# Editing a minibinder against a response regulator

The surface this binder covers is the exposed side of a helix, hydrophobic at one end and charged at the other, together with a neighbouring loop and the start of a second helix. It belongs to a two-component system response regulator from an Acidobacteriota bacterium.

Target sequence: MGVGKSPTARVIVADDEPLIRWSISEALAREGYHVEEAHNGARMLEHLEKESEHDGLVLLDLKLPDCSDLSLLKMVRKRAPQWGVVLMTAHGTPELAEEALALGALQVLNKPFDIHDIVRIVEDSLGRSST

Starting minibinder, 73 residues: SKLEEIAEYIEKLREYAPDIVAYYQFGDMEAKEKVKEGLKISKKGLKLAKKAGNKDAIATFERFNGLMEKLLQ

Predicted complex (target, then binder):
Amino acid sequence: MGVGKSPTARVIVADDEPLIRWSISEALAREGYHVEEAHNGARMLEHLEKESEHDGLVLLDLKLPDCSDLSLLKMVRKRAPQWGVVLMTAHGTPELAEEALALGALQVLNKPFDIHDIVRIVEDSLGRSST
Amino acid sequence: SKLEEIAEYIEKLREYAPDIVAYYQFGDMEAKEKVKEGLKISKKGLKLAKKAGNKDAIATFERFNGLMEKLLQ
């Protein structure tokens, strides 16, 4: 009985770097998660619409070909408020993190990262309620 | 069976995700050697998939090979 595995839970990985996207997706799939890949914001929103009836988590890169601000975070929070969002960024500042958290991000993850940290974050976000 | 053997190769590739990220993001030279090892395994899996005519497996191994070859350039 693996912690963090829900048959209805979904993960969307939105990142335009193919190696990062592949690595996160396969590491999570190895742990039993259902994962959708998106190379841009438009594809991420398409997956979100199809999966919106599930509980889920978006791993959202701040810099995508079609968006490099917090607009996509706002859209996910508006369209699927039961979905969590973890923002990923190479250029995180305290001000950015504060704004993202105020908009409802679960946390801000700085690049570079360890793939095992991603797995742990997803498990913590989807596998348990501490409240 | 050939199908089970192909599946074992695919599962083995997933084990390389930490090394791929370590090399890509940090330039970890020990991880680079693991990436090369994964590519060799994937090429063996591709040969088996082609012999079996398994188009889905061929695509899986070819995607991995392309990514690793680009990474190792």

The binder lays helix 1 across the target from Arg30 to Leu19 and the Pro112 loop, while its helix 3 covers target Pro18, Leu19 and Trp22. All structures and effects on binding here are computed, and none is measured. Each step edits the best design so far, called the reference.

## Step 1: Y24Q+Q25L

Y24Q+Q25L is predicted to impair binding severely. In the reference, binder Tyr24 hydrogen-bonds to target Glu17 and rests against Leu19 and Ile20, while binder Gln25 hydrogen-bonds to the backbone of target Phe113. Glutamine lacks the ring and a leucine side chain cannot hydrogen-bond, so either edit could be responsible. The variant has no reliable pose to inspect.

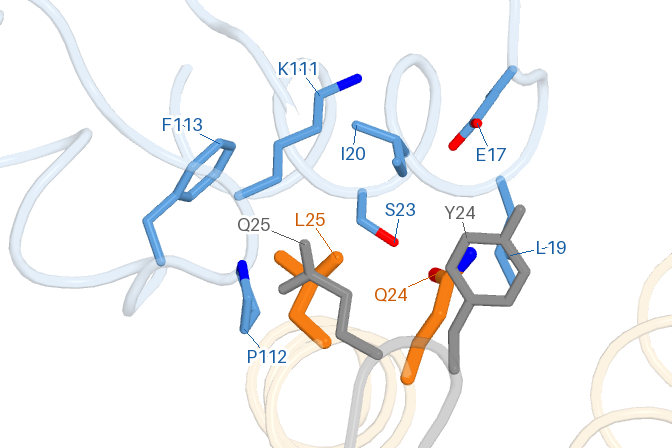
Y24Q+Q25L near target Glu17, Leu19 and Phe113, with old side chains gray, new ones orange and target residues blue. Only one of the repeated predictions is pictured each time, with dashes for its possible hydrogen bonds; the text follows the consensus of the predictions, so the two can differ.

## Step 2: R14M

The predicted effect of R14M is strongly negative. Binder Arg14 forms a salt bridge with target Glu26 and lies against Arg30. Methionine is long but uncharged, and the variant cannot be placed with confidence, suggesting that the starting interface depends on that bridge.

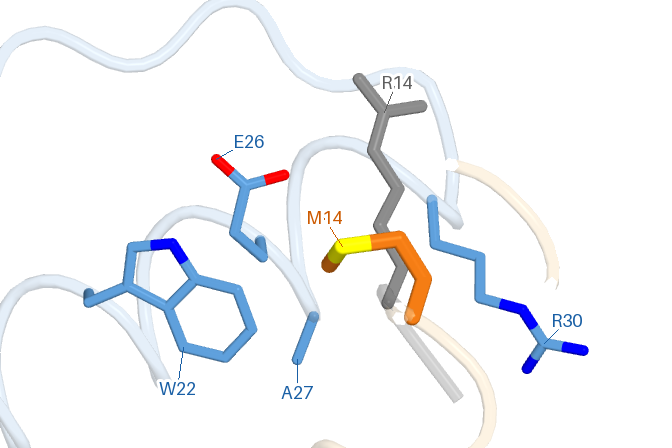
R14M laid onto the reference pose, beside target Glu26 and Arg30.

## Step 3: V21S

V21S is predicted to impair binding sharply. Binder Val21, on helix 1, makes a hydrophobic contact with target Ile115. Serine is smaller and polar, probably a poor partner for isoleucine, and the pose becomes uncertain.

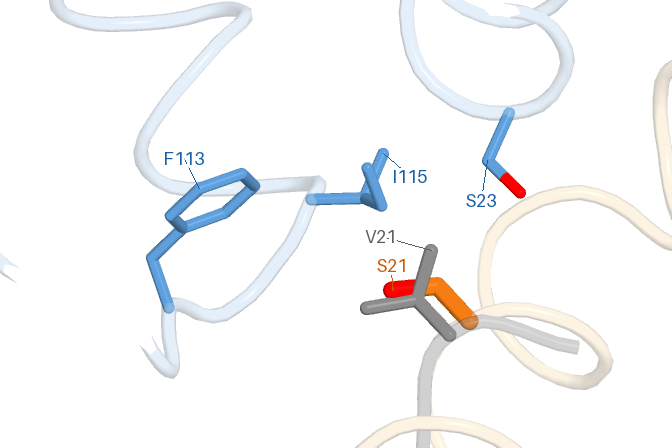
V21S with target Ser23, Phe113 and Ile115.

## Step 4: L3E+A17L+A22L

L3E+A17L+A22L is predicted to improve binding greatly and becomes the reference. Binder Ala17 touches only target Ser23, whereas Leu17 also reaches target Trp22, Glu26 and Ala27. Binder Arg14 stops packing against Glu26 but keeps the salt bridge. Binder positions 3 and 22 make no lasting contact before or after, so Leu17 filling space along the target helix is the likeliest explanation, though the edits are not separated.

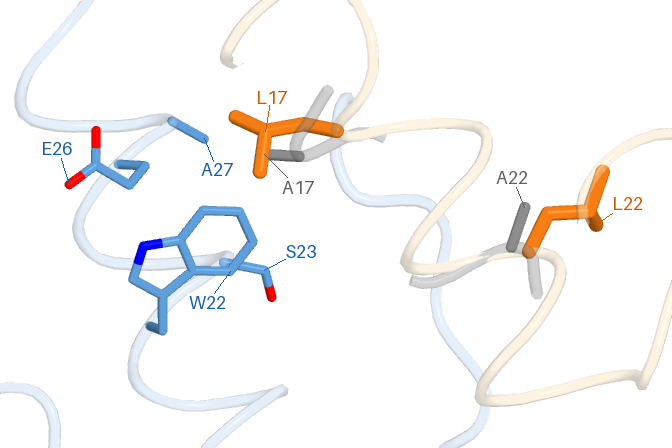
A17L and A22L, with target Trp22, Ser23, Glu26 and Ala27.

## Step 5: R14K+L17I+Y24W

R14K+L17I+Y24W has a large negative predicted effect. Each edit keeps the chemical class but reshapes a contact: lysine shortens the reach to target Glu26, isoleucine branches closer to the backbone opposite Trp22, and tryptophan removes the hydroxyl available to Glu17. Without a trustworthy pose, their shares are unknown.

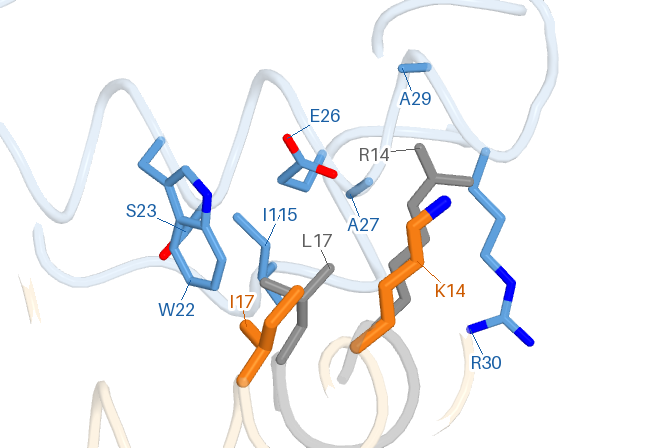
R14K and L17I near target Trp22, Glu26 and Arg30.

## Step 6: E11K+F64D

E11K+F64D is predicted to impair binding heavily. Binder Glu11 pairs with target Arg30, and binder Phe64, on helix 3, leans on target Trp22. The edits would put a positive charge near the arginine and a carboxylate against the indole. Both look unfavourable, although no dependable pose shows it.

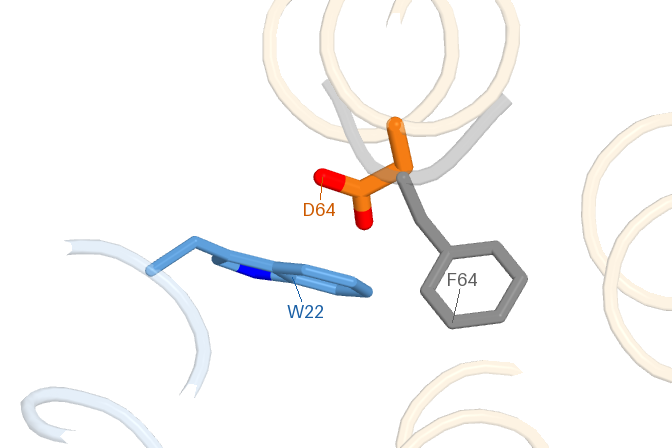
F64D beside target Trp22.

## Step 7: E11K+L67V

For E11K+L67V, the predicted effect is strongly negative. Binder Lys11 loses the bridge to target Arg30, and the shorter binder Val67 touches target Pro18 and Leu19 but no longer Trp22. Contacts shift elsewhere too, with binder Ile20 leaving Trp22 and binder Leu17 leaving target Ala27. Lost charge pairing and thinner cover of the tryptophan may both contribute.

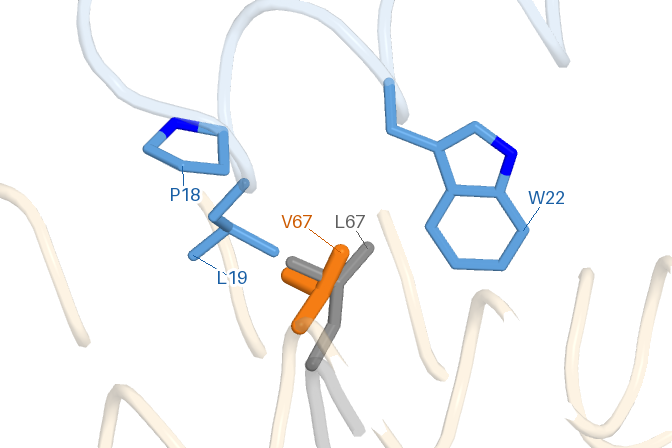
L67V with target Pro18, Leu19 and Trp22.

## Step 8: F64V

F64V alone is predicted to impair binding. Valine still touches target Trp22, and binder Leu67 gains a contact with target Leu19. Hydrophobicity by itself seems insufficient here, presumably because a phenyl ring offers the indole more surface.

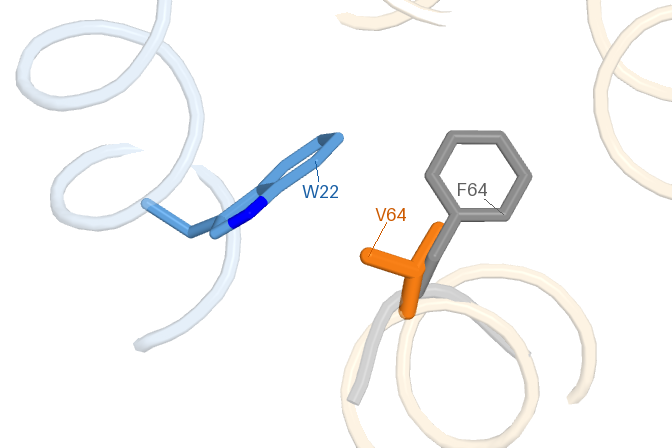
F64V against target Trp22.

## Step 9: L17A+G45A

The predicted effect of L17A+G45A is negative. Binder position 17 gives up target Trp22, Glu26 and Ala27, keeping only Ser23, while position 45 on binder helix 2 stays out of contact. This supports the reading of step 4, though G45A could have its own effect on the fold.

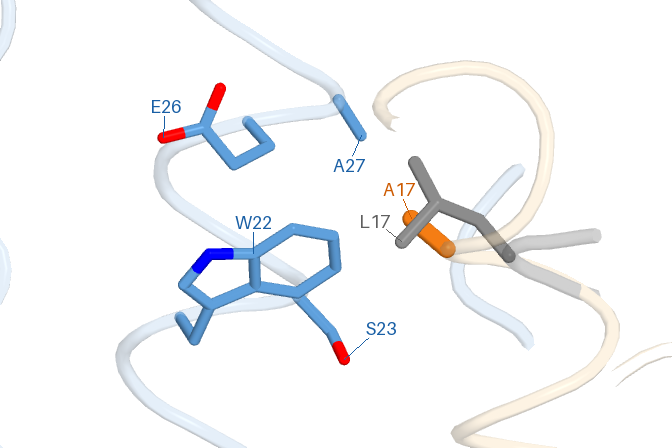
L17A facing target Trp22, Ser23, Glu26 and Ala27.

## Step 10: R14M

Made on the step 4 reference, R14M is predicted to impair binding. Methionine lies against target Glu26 and Arg30, but that packing apparently does not repay the lost salt bridge. The penalty is smaller than in step 2, perhaps because binder Leu17 now helps hold helix 1 in place.

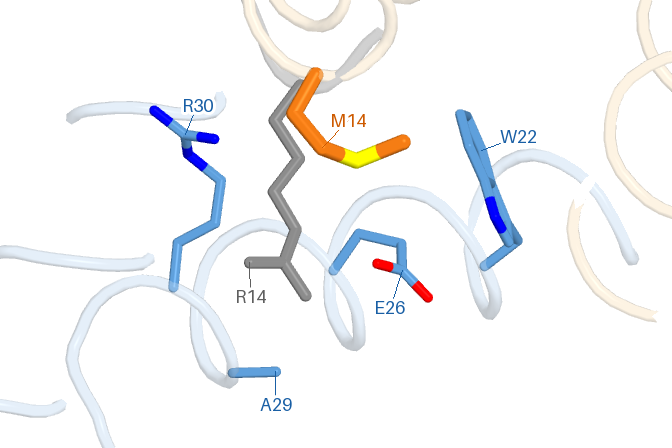
R14M near target Trp22, Glu26 and Arg30.

## Step 11: R14N+V21T+Q25M

R14N+V21T+Q25M is predicted to impair binding severely. The edits remove the charge that pairs with target Glu26, put a hydroxyl where valine meets Ile115, and take away the amide that bonds to the Phe113 backbone. No convincing pose emerges, so the damage cannot be assigned to any one edit.

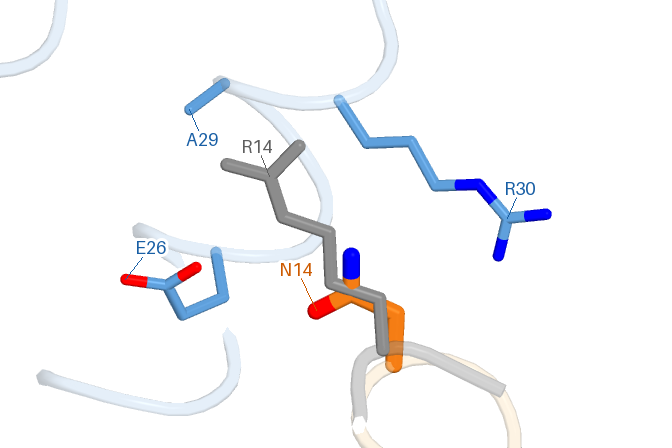
R14N with target Glu26, Ala29 and Arg30.

## Step 12: P18V+T60F

P18V+T60F has a positive predicted effect, and both edits are carried forward. Binder Thr60 makes no persistent contact, but Phe60 reaches from helix 3 to target Trp22 and Glu26. Binder Val18 keeps proline's contact with target Ile115, loses His116, and restores a backbone NH within helix 1. Added aromatic packing, a more regular helix, or both could explain the gain. It comes despite some losses, including the hydrogen bond from binder Tyr24 to target Glu17.

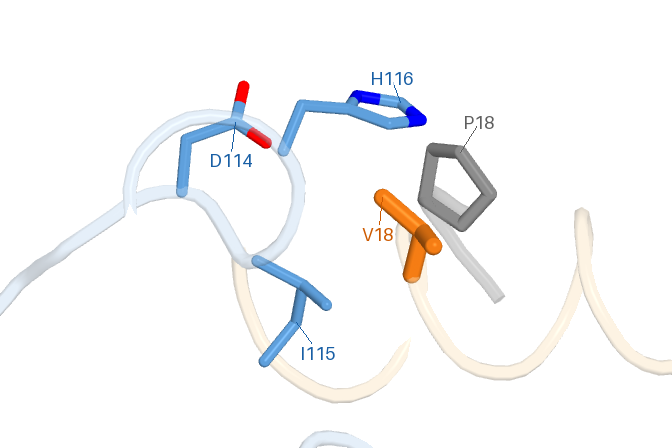
P18V beside target Asp114, Ile115 and His116.

## Step 13: E11P+M68F

E11P+M68F is predicted to impair binding greatly. Binder Pro11 loses the salt bridge to target Arg30 and may also distort helix 1. Binder position 68 only grazes target Leu19 with either side chain, so the new ring offers little in return.

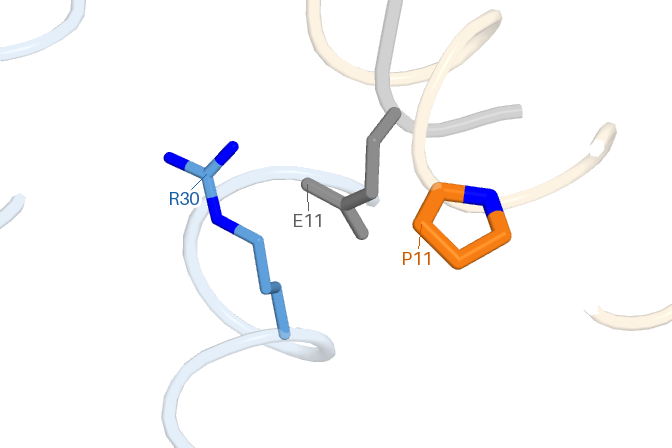
E11P near target Arg30.

## Step 14: L22A+F64Y+L71D

With L22A+F64Y+L71D, the predicted effect is strongly negative. Binder Tyr64 still meets target Trp22, and Ala22 gives up only a glancing touch on target Phe113. The clearest loss is at binder position 71, where aspartate abandons leucine's hydrophobic contact with target Leu19. That makes L71D the leading suspect, without clearing the others.

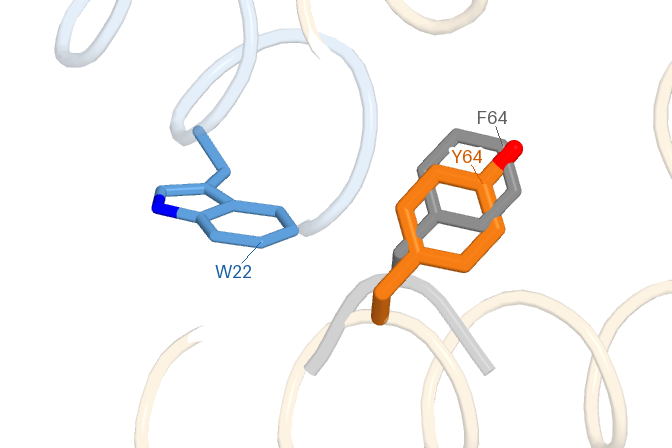
F64Y against target Trp22.

## Step 15: R14M

Made on the step 12 reference, R14M is predicted to improve binding and is kept. In that reference, binder Arg14 still bridges to target Glu26 but also sits close to the like charge of Arg30. Methionine removes that repulsion and lies along target Glu26, Ala27 and Arg30. Binder Leu67 gains target Leu19, while binder Glu11 loses its bridge to Arg30.

Only P18V+T60F separates this background from that of step 10. With binder Phe60 now against target Glu26, the balance may have tipped from charge pairing towards neutral packing.

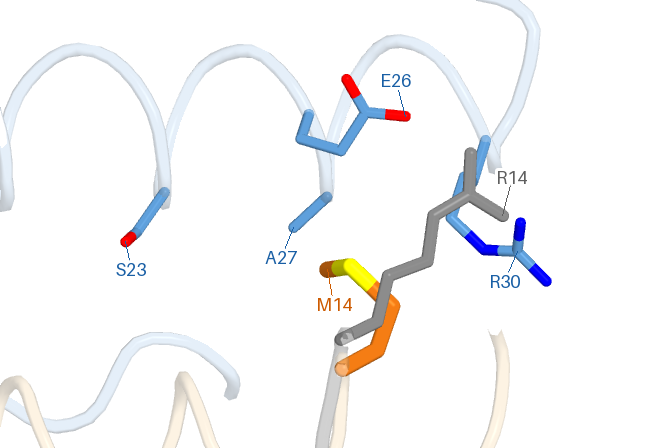
R14M with target Ser23, Glu26, Ala27 and Arg30.

## Step 16: I10A+L17Y+Q25F

I10A+L17Y+Q25F is predicted to impair binding sharply. Alanine trims a side chain that rests on target Arg30, tyrosine may crowd the space by Trp22 and Ser23, and phenylalanine cannot keep the hydrogen bond to Phe113. The pose is too uncertain to choose among these explanations.

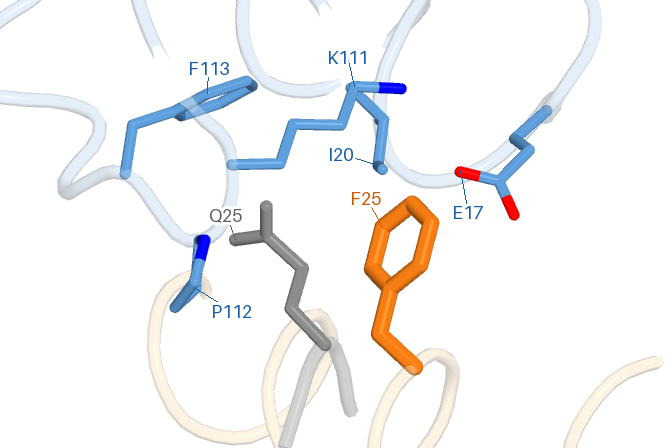
Q25F laid onto the reference pose, near target Ile20, Pro112 and Phe113.

## The final design

The best design is the step 15 reference, carrying L3E+R14M+A17L+P18V+A22L+T60F. Together these edits are predicted to improve binding greatly over the start, and the interface is modelled with confidence.

Final sequence: SKEEEIAEYIEKLMEYLVDIVLYYQFGDMEAKEKVKEGLKISKKGLKLAKKAGNKDAIAFFERFNGLMEKLLQ

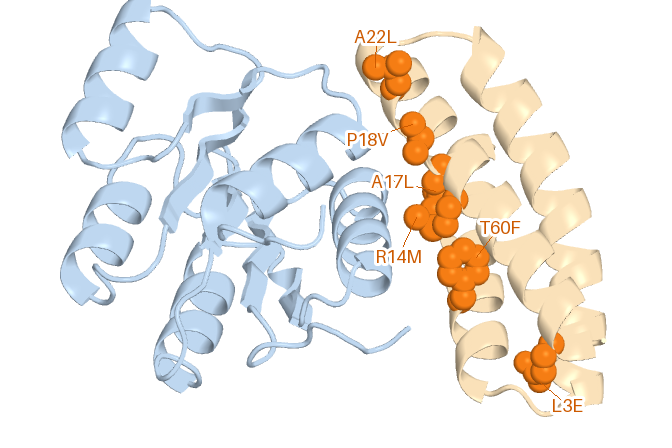
The final complex, with the target pale blue, the binder pale orange and side chains changed from the start as orange spheres.

## What this target wants

The predictions favor broad hydrophobic cover of target Trp22, supplied by leucine at binder positions 17 and 67 and phenylalanine at 60 and 64. Beside this, they favor binder Val21 against target Ile115, accompanied by Val18, and binder Tyr24 and Leu71 over target Leu19. The polar contacts that persist are binder Gln25 to the target Phe113 backbone and the unedited binder Arg63 to target Glu37. Single edits support Val21 and Phe64, while the other preferences rest on combined edits and contacts.

Binder position 14, facing target Glu26 and Arg30, depends on its surroundings. Arginine is favored in the earlier backgrounds, and methionine only once Val18 and Phe60 are present.

The predictions argue against small polar or charged residues at the hydrophobic contacts, shrinking the side chains around target Trp22, and removing the amide of binder Gln25. Lysine or proline at binder position 11 also looks best avoided, though neither appears on its own.